Shaping a minibinder against a Pseudoalteromonas thioester dehydrase

The target is a thioester dehydrase from Pseudoalteromonas, possibly a single domain of it, and the binder is a helical miniprotein of 91 residues. All structures and outcomes here come from computation, and none has been measured.

Target sequence: MNNLTTHPEMLNVTKDEDTVTLLLNVTENISYFQGHFPDAPILAGVVQLDWAVNYAREHFVLTSAEVEEVQVLKFQNVIVPNSLITLRLIQKSPTKVVFEYESDKGSHASGRIVFEGA

Starting binder: SKSRIFAFIKRFKILIRIIFKRVRKYFKAKGLGEDDFFNLIEIVQKAFEKELEELEEKGVSKEELEKIELEIMAAFGLPKEEVKEIYKEVQ

The binder lays its second helix across the target, with F37 against target Y32, V46, V47 and D50, and L40, I43, V44 and F48 continuing along the surface to target F75. On the third helix, the backbone of A74 and A75 hydrogen-bonds to the target backbone around G45. Each candidate is built from, and compared with, the template, meaning the best design so far. Substitutions always refer to the binder, and target residues are identified as such.

If D36N were the only difference from the template, would binding remain the same? Prediction: yes, more or less. D36, on the second helix, forms a salt bridge with target R57 but also lies near the like charges of target D50 and E66. Neutral asparagine only grazes target R57 and E66. The lost attraction and the relieved repulsion may cancel, and the template keeps D36.

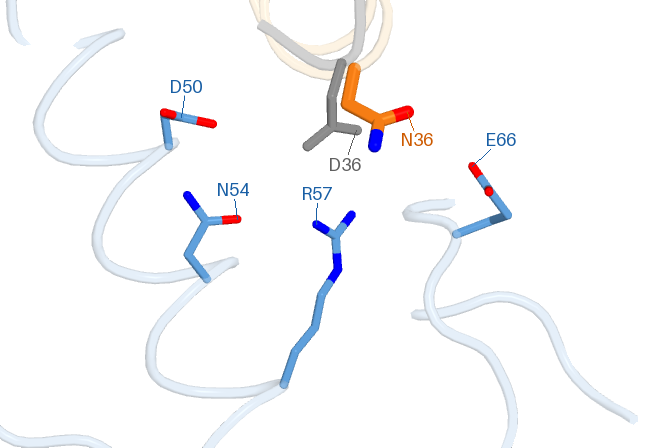
D36N beside target D50, N54, R57 and E66, with the old side chain in gray, the new one in orange and the target's residues in blue. Throughout, dashed lines are the polar contacts of just the one model drawn; the discussion ignores those that don't recur across predictions.

Is I16L + I41F + E51Q + L78V affinity-enhancing, affinity-reducing or affinity-neutral? Prediction: strongly affinity-enhancing. On the second helix, F41 reaches target V46 where isoleucine had no lasting contact, and Q51 newly brushes target L73. In the loop after the third helix, V78 sits against target F37, which leucine only skimmed. L16, on the first helix, stays clear of the target, while nearby V23 gains contact with target H36. Fuller burial of nonpolar surface is a plausible reason, though no single substitution can be credited. This candidate becomes the template.

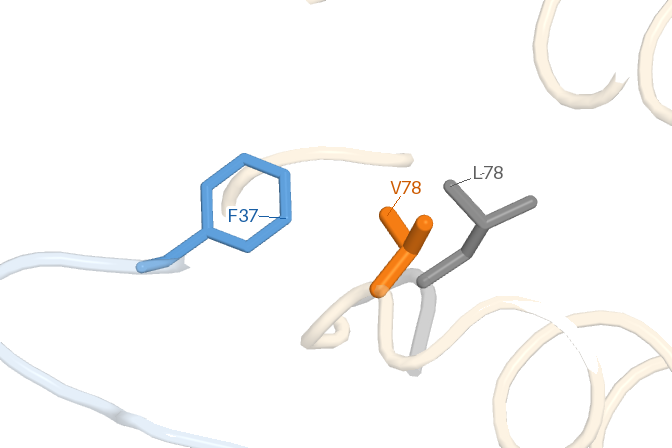
L78V next to target F37.

Would E71H be a step backward for this binder? Prediction: yes, binding worsens. E71, on the third helix, rests on target F75. Histidine keeps that contact and adds target Q76, but binder V44 parts from target F75 and A74 loses its backbone hydrogen bond to target G45. The stiff ring may nudge the helices out of place. E71 stays.

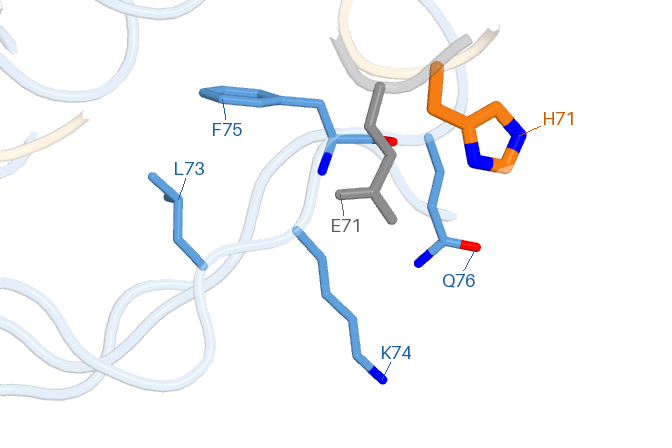
E71H among target L73, K74, F75 and Q76.

Would binding stay the same with L32Q + L40F + F41L + A75R? Prediction: no, it would fall sharply, and the binder can no longer be placed reliably. In the template, loop residue L32 covers target S31 and Y32, L40 lies on target L49 and D50, F41 meets target V46, and A75 sits close enough to bond to the target backbone. Arginine in so tight a spot is a natural suspect, but the effects cannot be separated. The candidate is dropped.

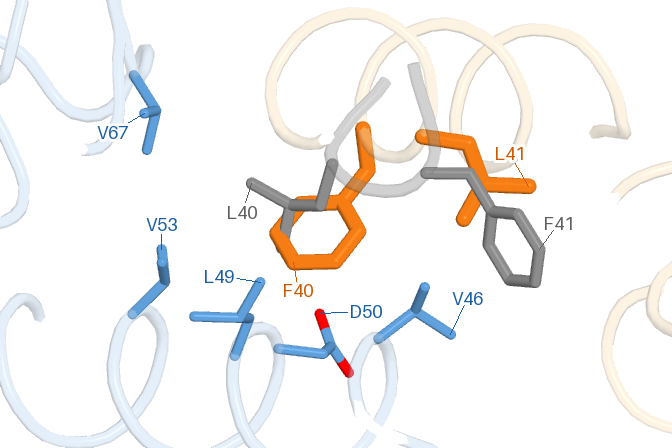
L40F and F41L with target V46, L49, D50, V53 and V67.

Categorise F48Y: affinity-enhancing, affinity-reducing or affinity-neutral. Prediction: heavily affinity-reducing. F48, on the second helix, leans on target F75, and with tyrosine no dependable binding arrangement emerges. The only addition is a hydroxyl, which suggests that this spot lacks room for it or a partner to hydrogen-bond with it. The template is unchanged.

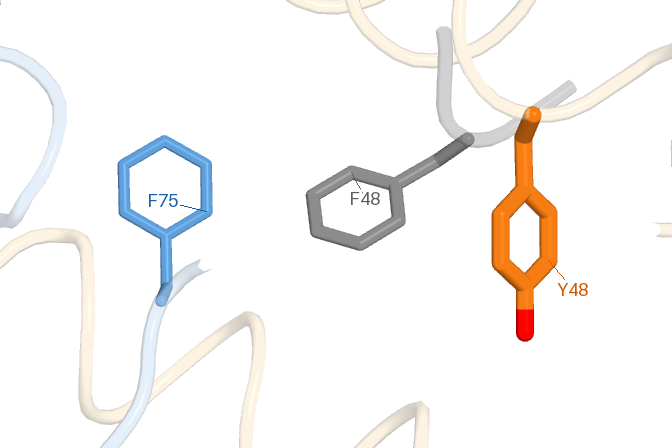
F48Y near target F75, with the variant laid onto the earlier design's pose.

Would F37Y set the binder back? Prediction: yes, severely, leaving its position on the target uncertain. Binder F37 nestles among target Y32, V46, V47 and D50. Tyrosine would lengthen the ring and push a polar group into a largely hydrophobic hollow, probably at a cost in both crowding and lost hydration. Phenylalanine remains.

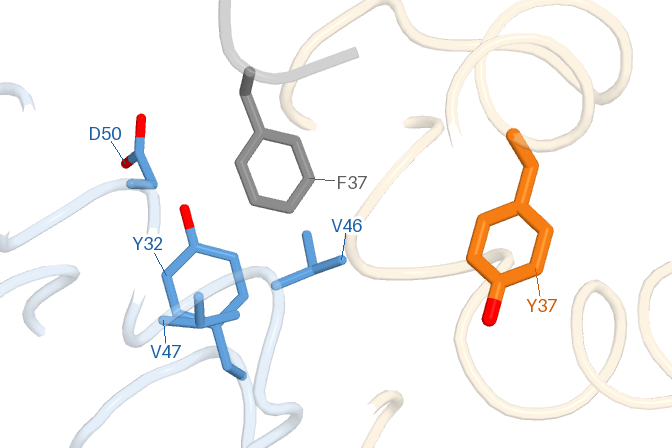
F37Y overlaid on the earlier design's pose, amid target Y32, V46, V47 and D50.

If D36E + E71Q + V78E were the only changes, would binding hold steady? Prediction: no, it would decrease greatly. E36 preserves the salt bridge to target R57, and Q71 still meets target F75, but E78 hardly reaches target F37, where valine sat snugly. As with E71H, the V44 contact with target F75 and the A74 bond to target G45 disappear. A charge facing an aromatic ring may contribute, and a new salt bridge from binder K50 to target E69 evidently does not compensate. Nothing is carried forward.

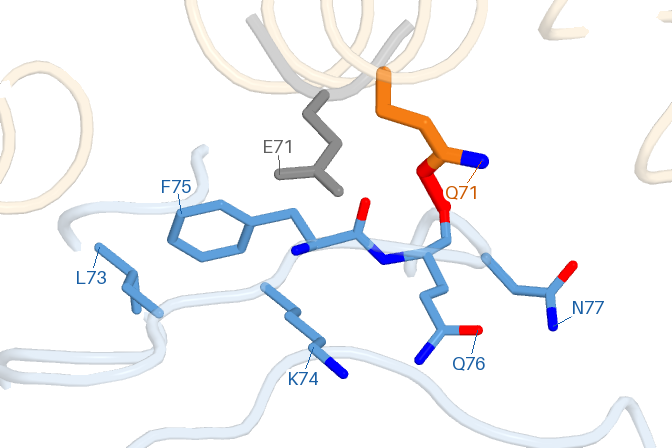
E71Q beside target L73, K74, F75, Q76 and N77.

Does F37Y + A47K + A74S enhance affinity, reduce it or leave it alone? Prediction: it reduces affinity drastically, with no trustworthy placement of the binder. In the template, A47 on the second helix touches target L73, and A74 lies against target F75. Since F37Y alone has a similar effect, this candidate says little about the lysine or the serine. It is discarded.

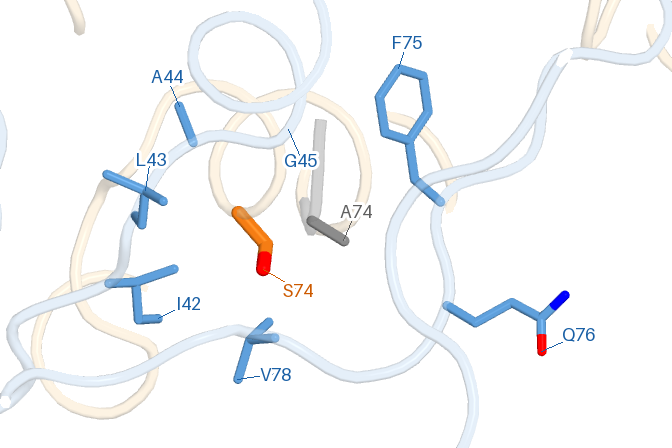
A74S laid onto the earlier design's pose, near target A44, G45, F75, Q76 and V78.

Would A74N be a step backward? Prediction: no, a step forward. Asparagine retains alanine's backbone bond to target G45 and its contact with target F75. It adds hydrogen bonds to the backbone of target F75 and Q76 and reaches target V78, while binder E71 picks up target K74. A short amide seems well matched to the exposed backbone of this target loop. N74 joins the template.

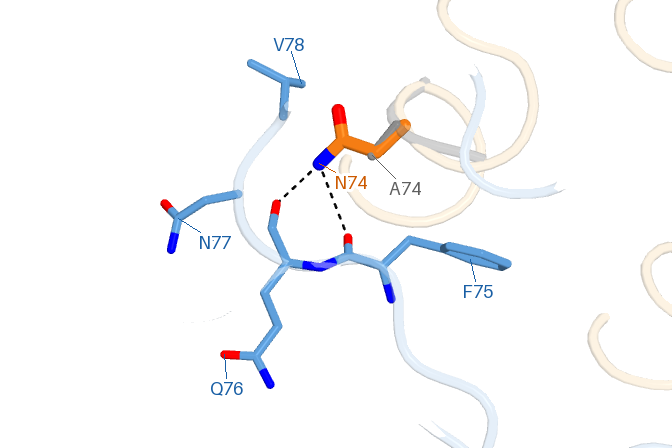
A74N with target F75, Q76, N77 and V78.

With F37I + L70Q + E71T, would binding remain the same? Prediction: no, it would drop a long way. I37 touches the same target residues as phenylalanine, and position 70, on the third helix, makes no lasting target contact either way. T71 keeps target F75 but gives up target K74. Binder V44 also leaves target F75, and N74 loses its bond to that residue's backbone, so the trouble may centre there. The template stands.

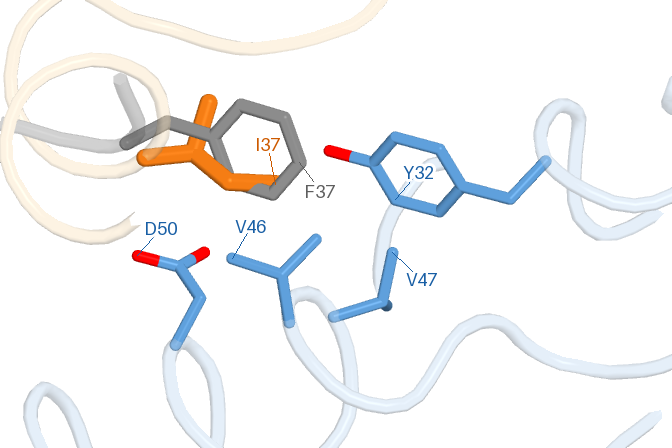
F37I surrounded by target Y32, V46, V47 and D50.

Categorise F37I by itself: affinity-enhancing, affinity-reducing or affinity-neutral. Prediction: roughly affinity-neutral. Isoleucine loses touch with target V46 but still meets target Y32, V47 and D50. The hollow apparently needs a fitting hydrophobic group, which need not be aromatic. The previous loss therefore points to L70Q, E71T or the combination. F37 is retained.

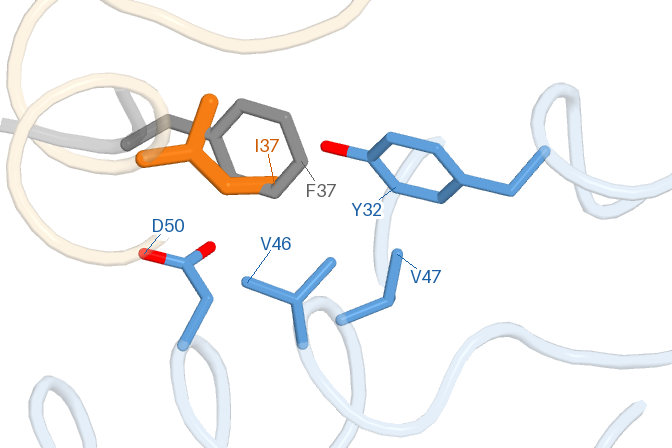
The single substitution F37I with target Y32, V46, V47 and D50.

Would F37W + F41S + A75G + E82V be a step backward? Prediction: yes, a large one. W37 holds target V46 and V47 but loses target Y32 and D50. S41 still touches target V46, though with much less nonpolar surface to offer. G75 keeps the backbone bonds but loses alanine's contact with target F75. On the fourth helix, V82 meets target F37 as glutamate did. An oversized ring and thinner packing could both matter, and the candidate is set aside.

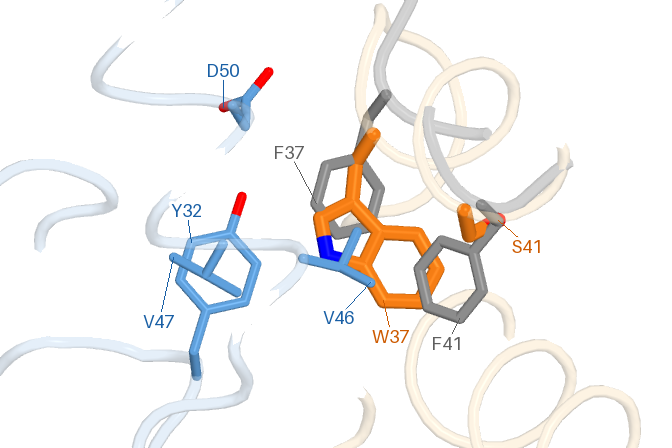
F37W and F41S facing target Y32, V46, V47 and D50.

If A47R were the only difference, would binding be unchanged? Prediction: no, it would decrease steeply, and the binder finds no convincing position. A47 makes only glancing contact with target V70 and L73, yet light contact need not mean spare room. A long, positively charged side chain probably cannot fit beside these nonpolar residues, which is also consistent with the candidate carrying A47K. Alanine stays.

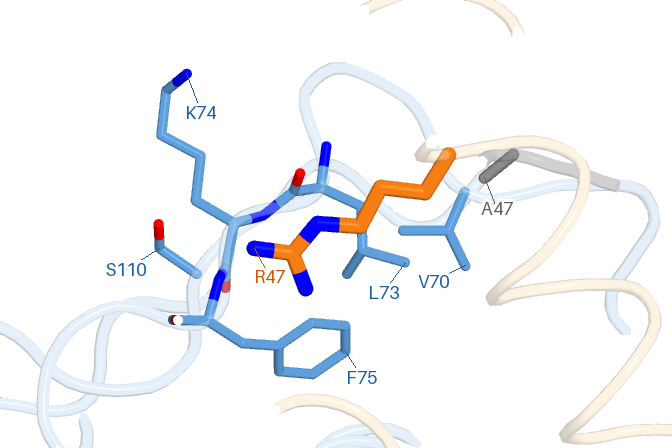
A47R superimposed on the earlier design's pose, near target V70, L73, K74 and F75.

Is F27L + F37T + N74R affinity-enhancing, affinity-reducing or affinity-neutral? Prediction: markedly affinity-reducing. L27, on the first helix, keeps target Y32 and adds target V47. T37, however, abandons the hollow and merely brushes target R57, while binder L40 slips off target V53 and V67. R74 still bonds to target G45 and Q76 but loses the bond to target F75 and the contact with target V78. Vacating the hollow is a likely contributor, though it is not tested alone. None of these is kept.

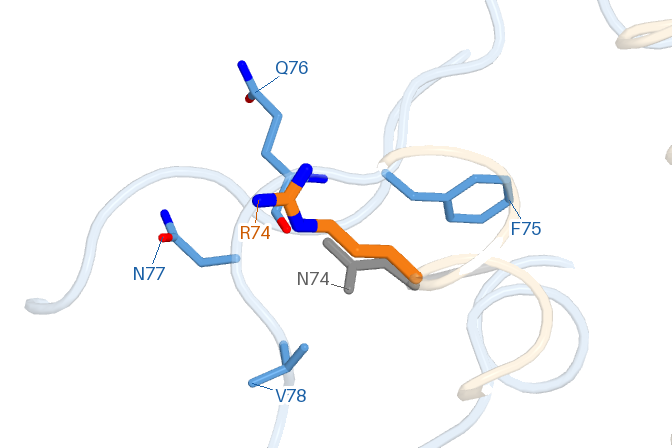
N74R alongside target F75, Q76, N77 and V78.

Would L32Q be a step backward for this binder? Prediction: yes, binding weakens. Glutamine lies against target S31 and Y32 as leucine does, and even adds a hydrogen bond to the backbone of target S31. Elsewhere, binder P79 loses target A40. An exposed hydrogen bond may be worth less than a hydrophobic cover for the tyrosine ring. The template keeps L32.

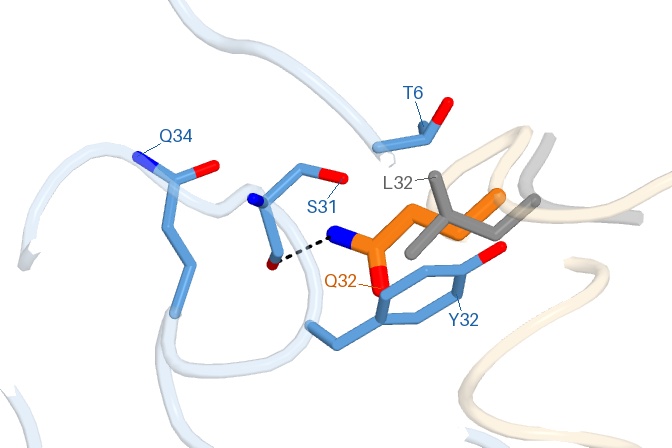
L32Q near target T6, S31, Y32 and Q34.

Would E71D leave binding as it is? Prediction: no, it would decrease. Aspartate stays by target K74 but trades packing against target F75 for a hydrogen bond to its backbone. Farther off, binder L40 loses target V53 and P79 loses target A40. With the charge unchanged, glutamate's length and shape appear to matter, perhaps by setting how the binder sits. E71 remains.

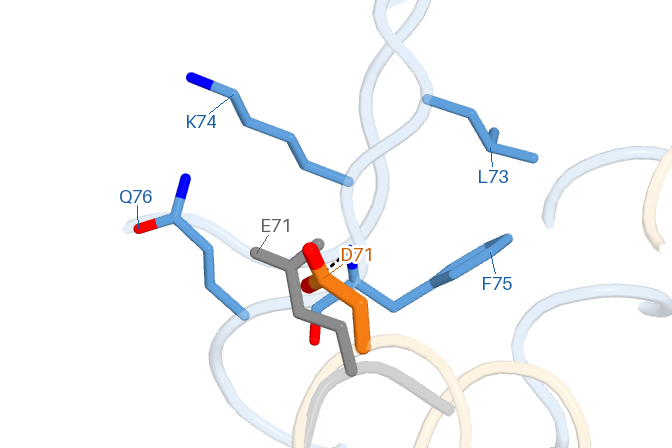
E71D with target L73, K74, F75 and Q76.

Categorise L32Y + E71M + A75I + G77L: affinity-enhancing, affinity-reducing or affinity-neutral. Prediction: deeply affinity-reducing. Y32 on the binder bonds to the backbone of target S31, and M71 exchanges target K74 for Q76. I75 still touches target F75 but loses the backbone bonds to target G45 and V46. In the following loop, L77 meets target F37 but forfeits glycine's backbone bond to target H36. Bulk at these close approaches plausibly holds the chains apart, although the blame cannot be divided. The candidate is not adopted.

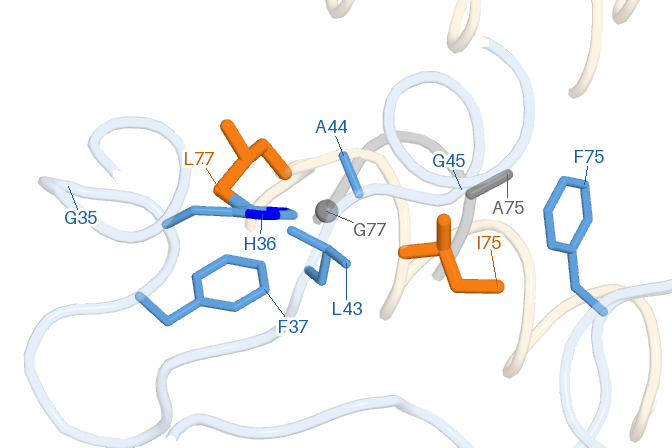
A75I and G77L near target H36, F37, G45 and F75, with the old binder laid onto the new pose.

Would F37W + I43V + Q51F move the binder backward? Prediction: yes, a long way, and its placement becomes unreliable. Tryptophan may again be too large for the hollow. Valine shortens I43, which spans target V67, E69 and V70, and phenylalanine puts a large ring where Q51 just grazes target L73. Any of these could contribute, and the template is unaltered.

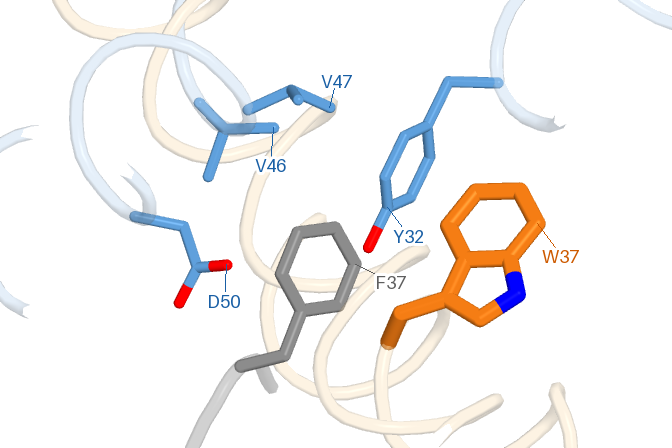
F37W set onto the earlier design's pose among target Y32, V46, V47 and D50.

If F48L + E49K + L70Q were the only differences, would binding remain the same? Prediction: no, it would increase. L48 gives up phenylalanine's contact with target F75, and neither position 49 nor 70 touches the target consistently, before or after. Binder Q51 gains a hydrogen bond to the backbone of target L73, but that bond also appears in several weaker candidates, so the contacts do not explain the gain. The tolerance of L70Q here does cast more suspicion on E71T in the earlier combination. All three substitutions enter the template.

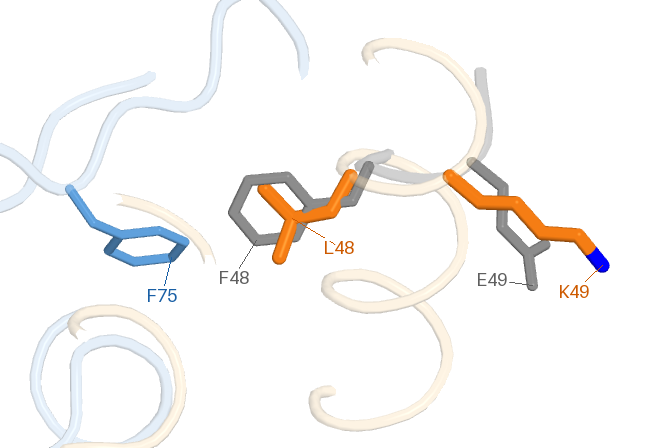
F48L and E49K shown with target F75.

This design is the best overall, with a confidently modelled interface and much better predicted binding than the start. It carries I16L + I41F + F48L + E49K + E51Q + L70Q + A74N + L78V.

Final binder: SKSRIFAFIKRFKILLRIIFKRVRKYFKAKGLGEDDFFNLFEIVQKALKKQLEELEEKGVSKEELEKIEQEIMNAFGVPKEEVKEIYKEVQ

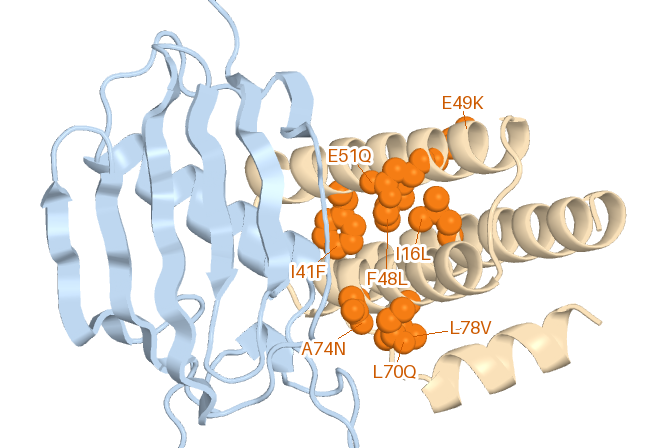
The whole final complex, with the target in pale blue, the binder in pale orange and the side chains that differ from the start as orange spheres.

The predictions favor a hydrophobic second helix. Binder position 37 suits phenylalanine or isoleucine in the hollow by target Y32 and V47, while L40, F41, I43 and V44 cover the surface from target V46 to F75. Leucine is preferred to glutamine at 32, and the best design has V78 and P79 against target F37. On the third helix, the predictions favor glutamate at 71 and asparagine at 74, whose amide appears to suit the backbone of target F75 and Q76. Small residues at 75 and 77 go with intact backbone bonds to target G45, V46 and H36.

The models disfavor tyrosine at binder positions 37 and 48, arginine at 47, and histidine or aspartate at 71. Tryptophan or threonine at 37, bulk at 75 and 77, and a charge at 78 also look risky, though they are seen only in combinations. An added hydrogen bond or salt bridge does not by itself secure better predicted binding, and the favored designs keep the surrounding close fit intact.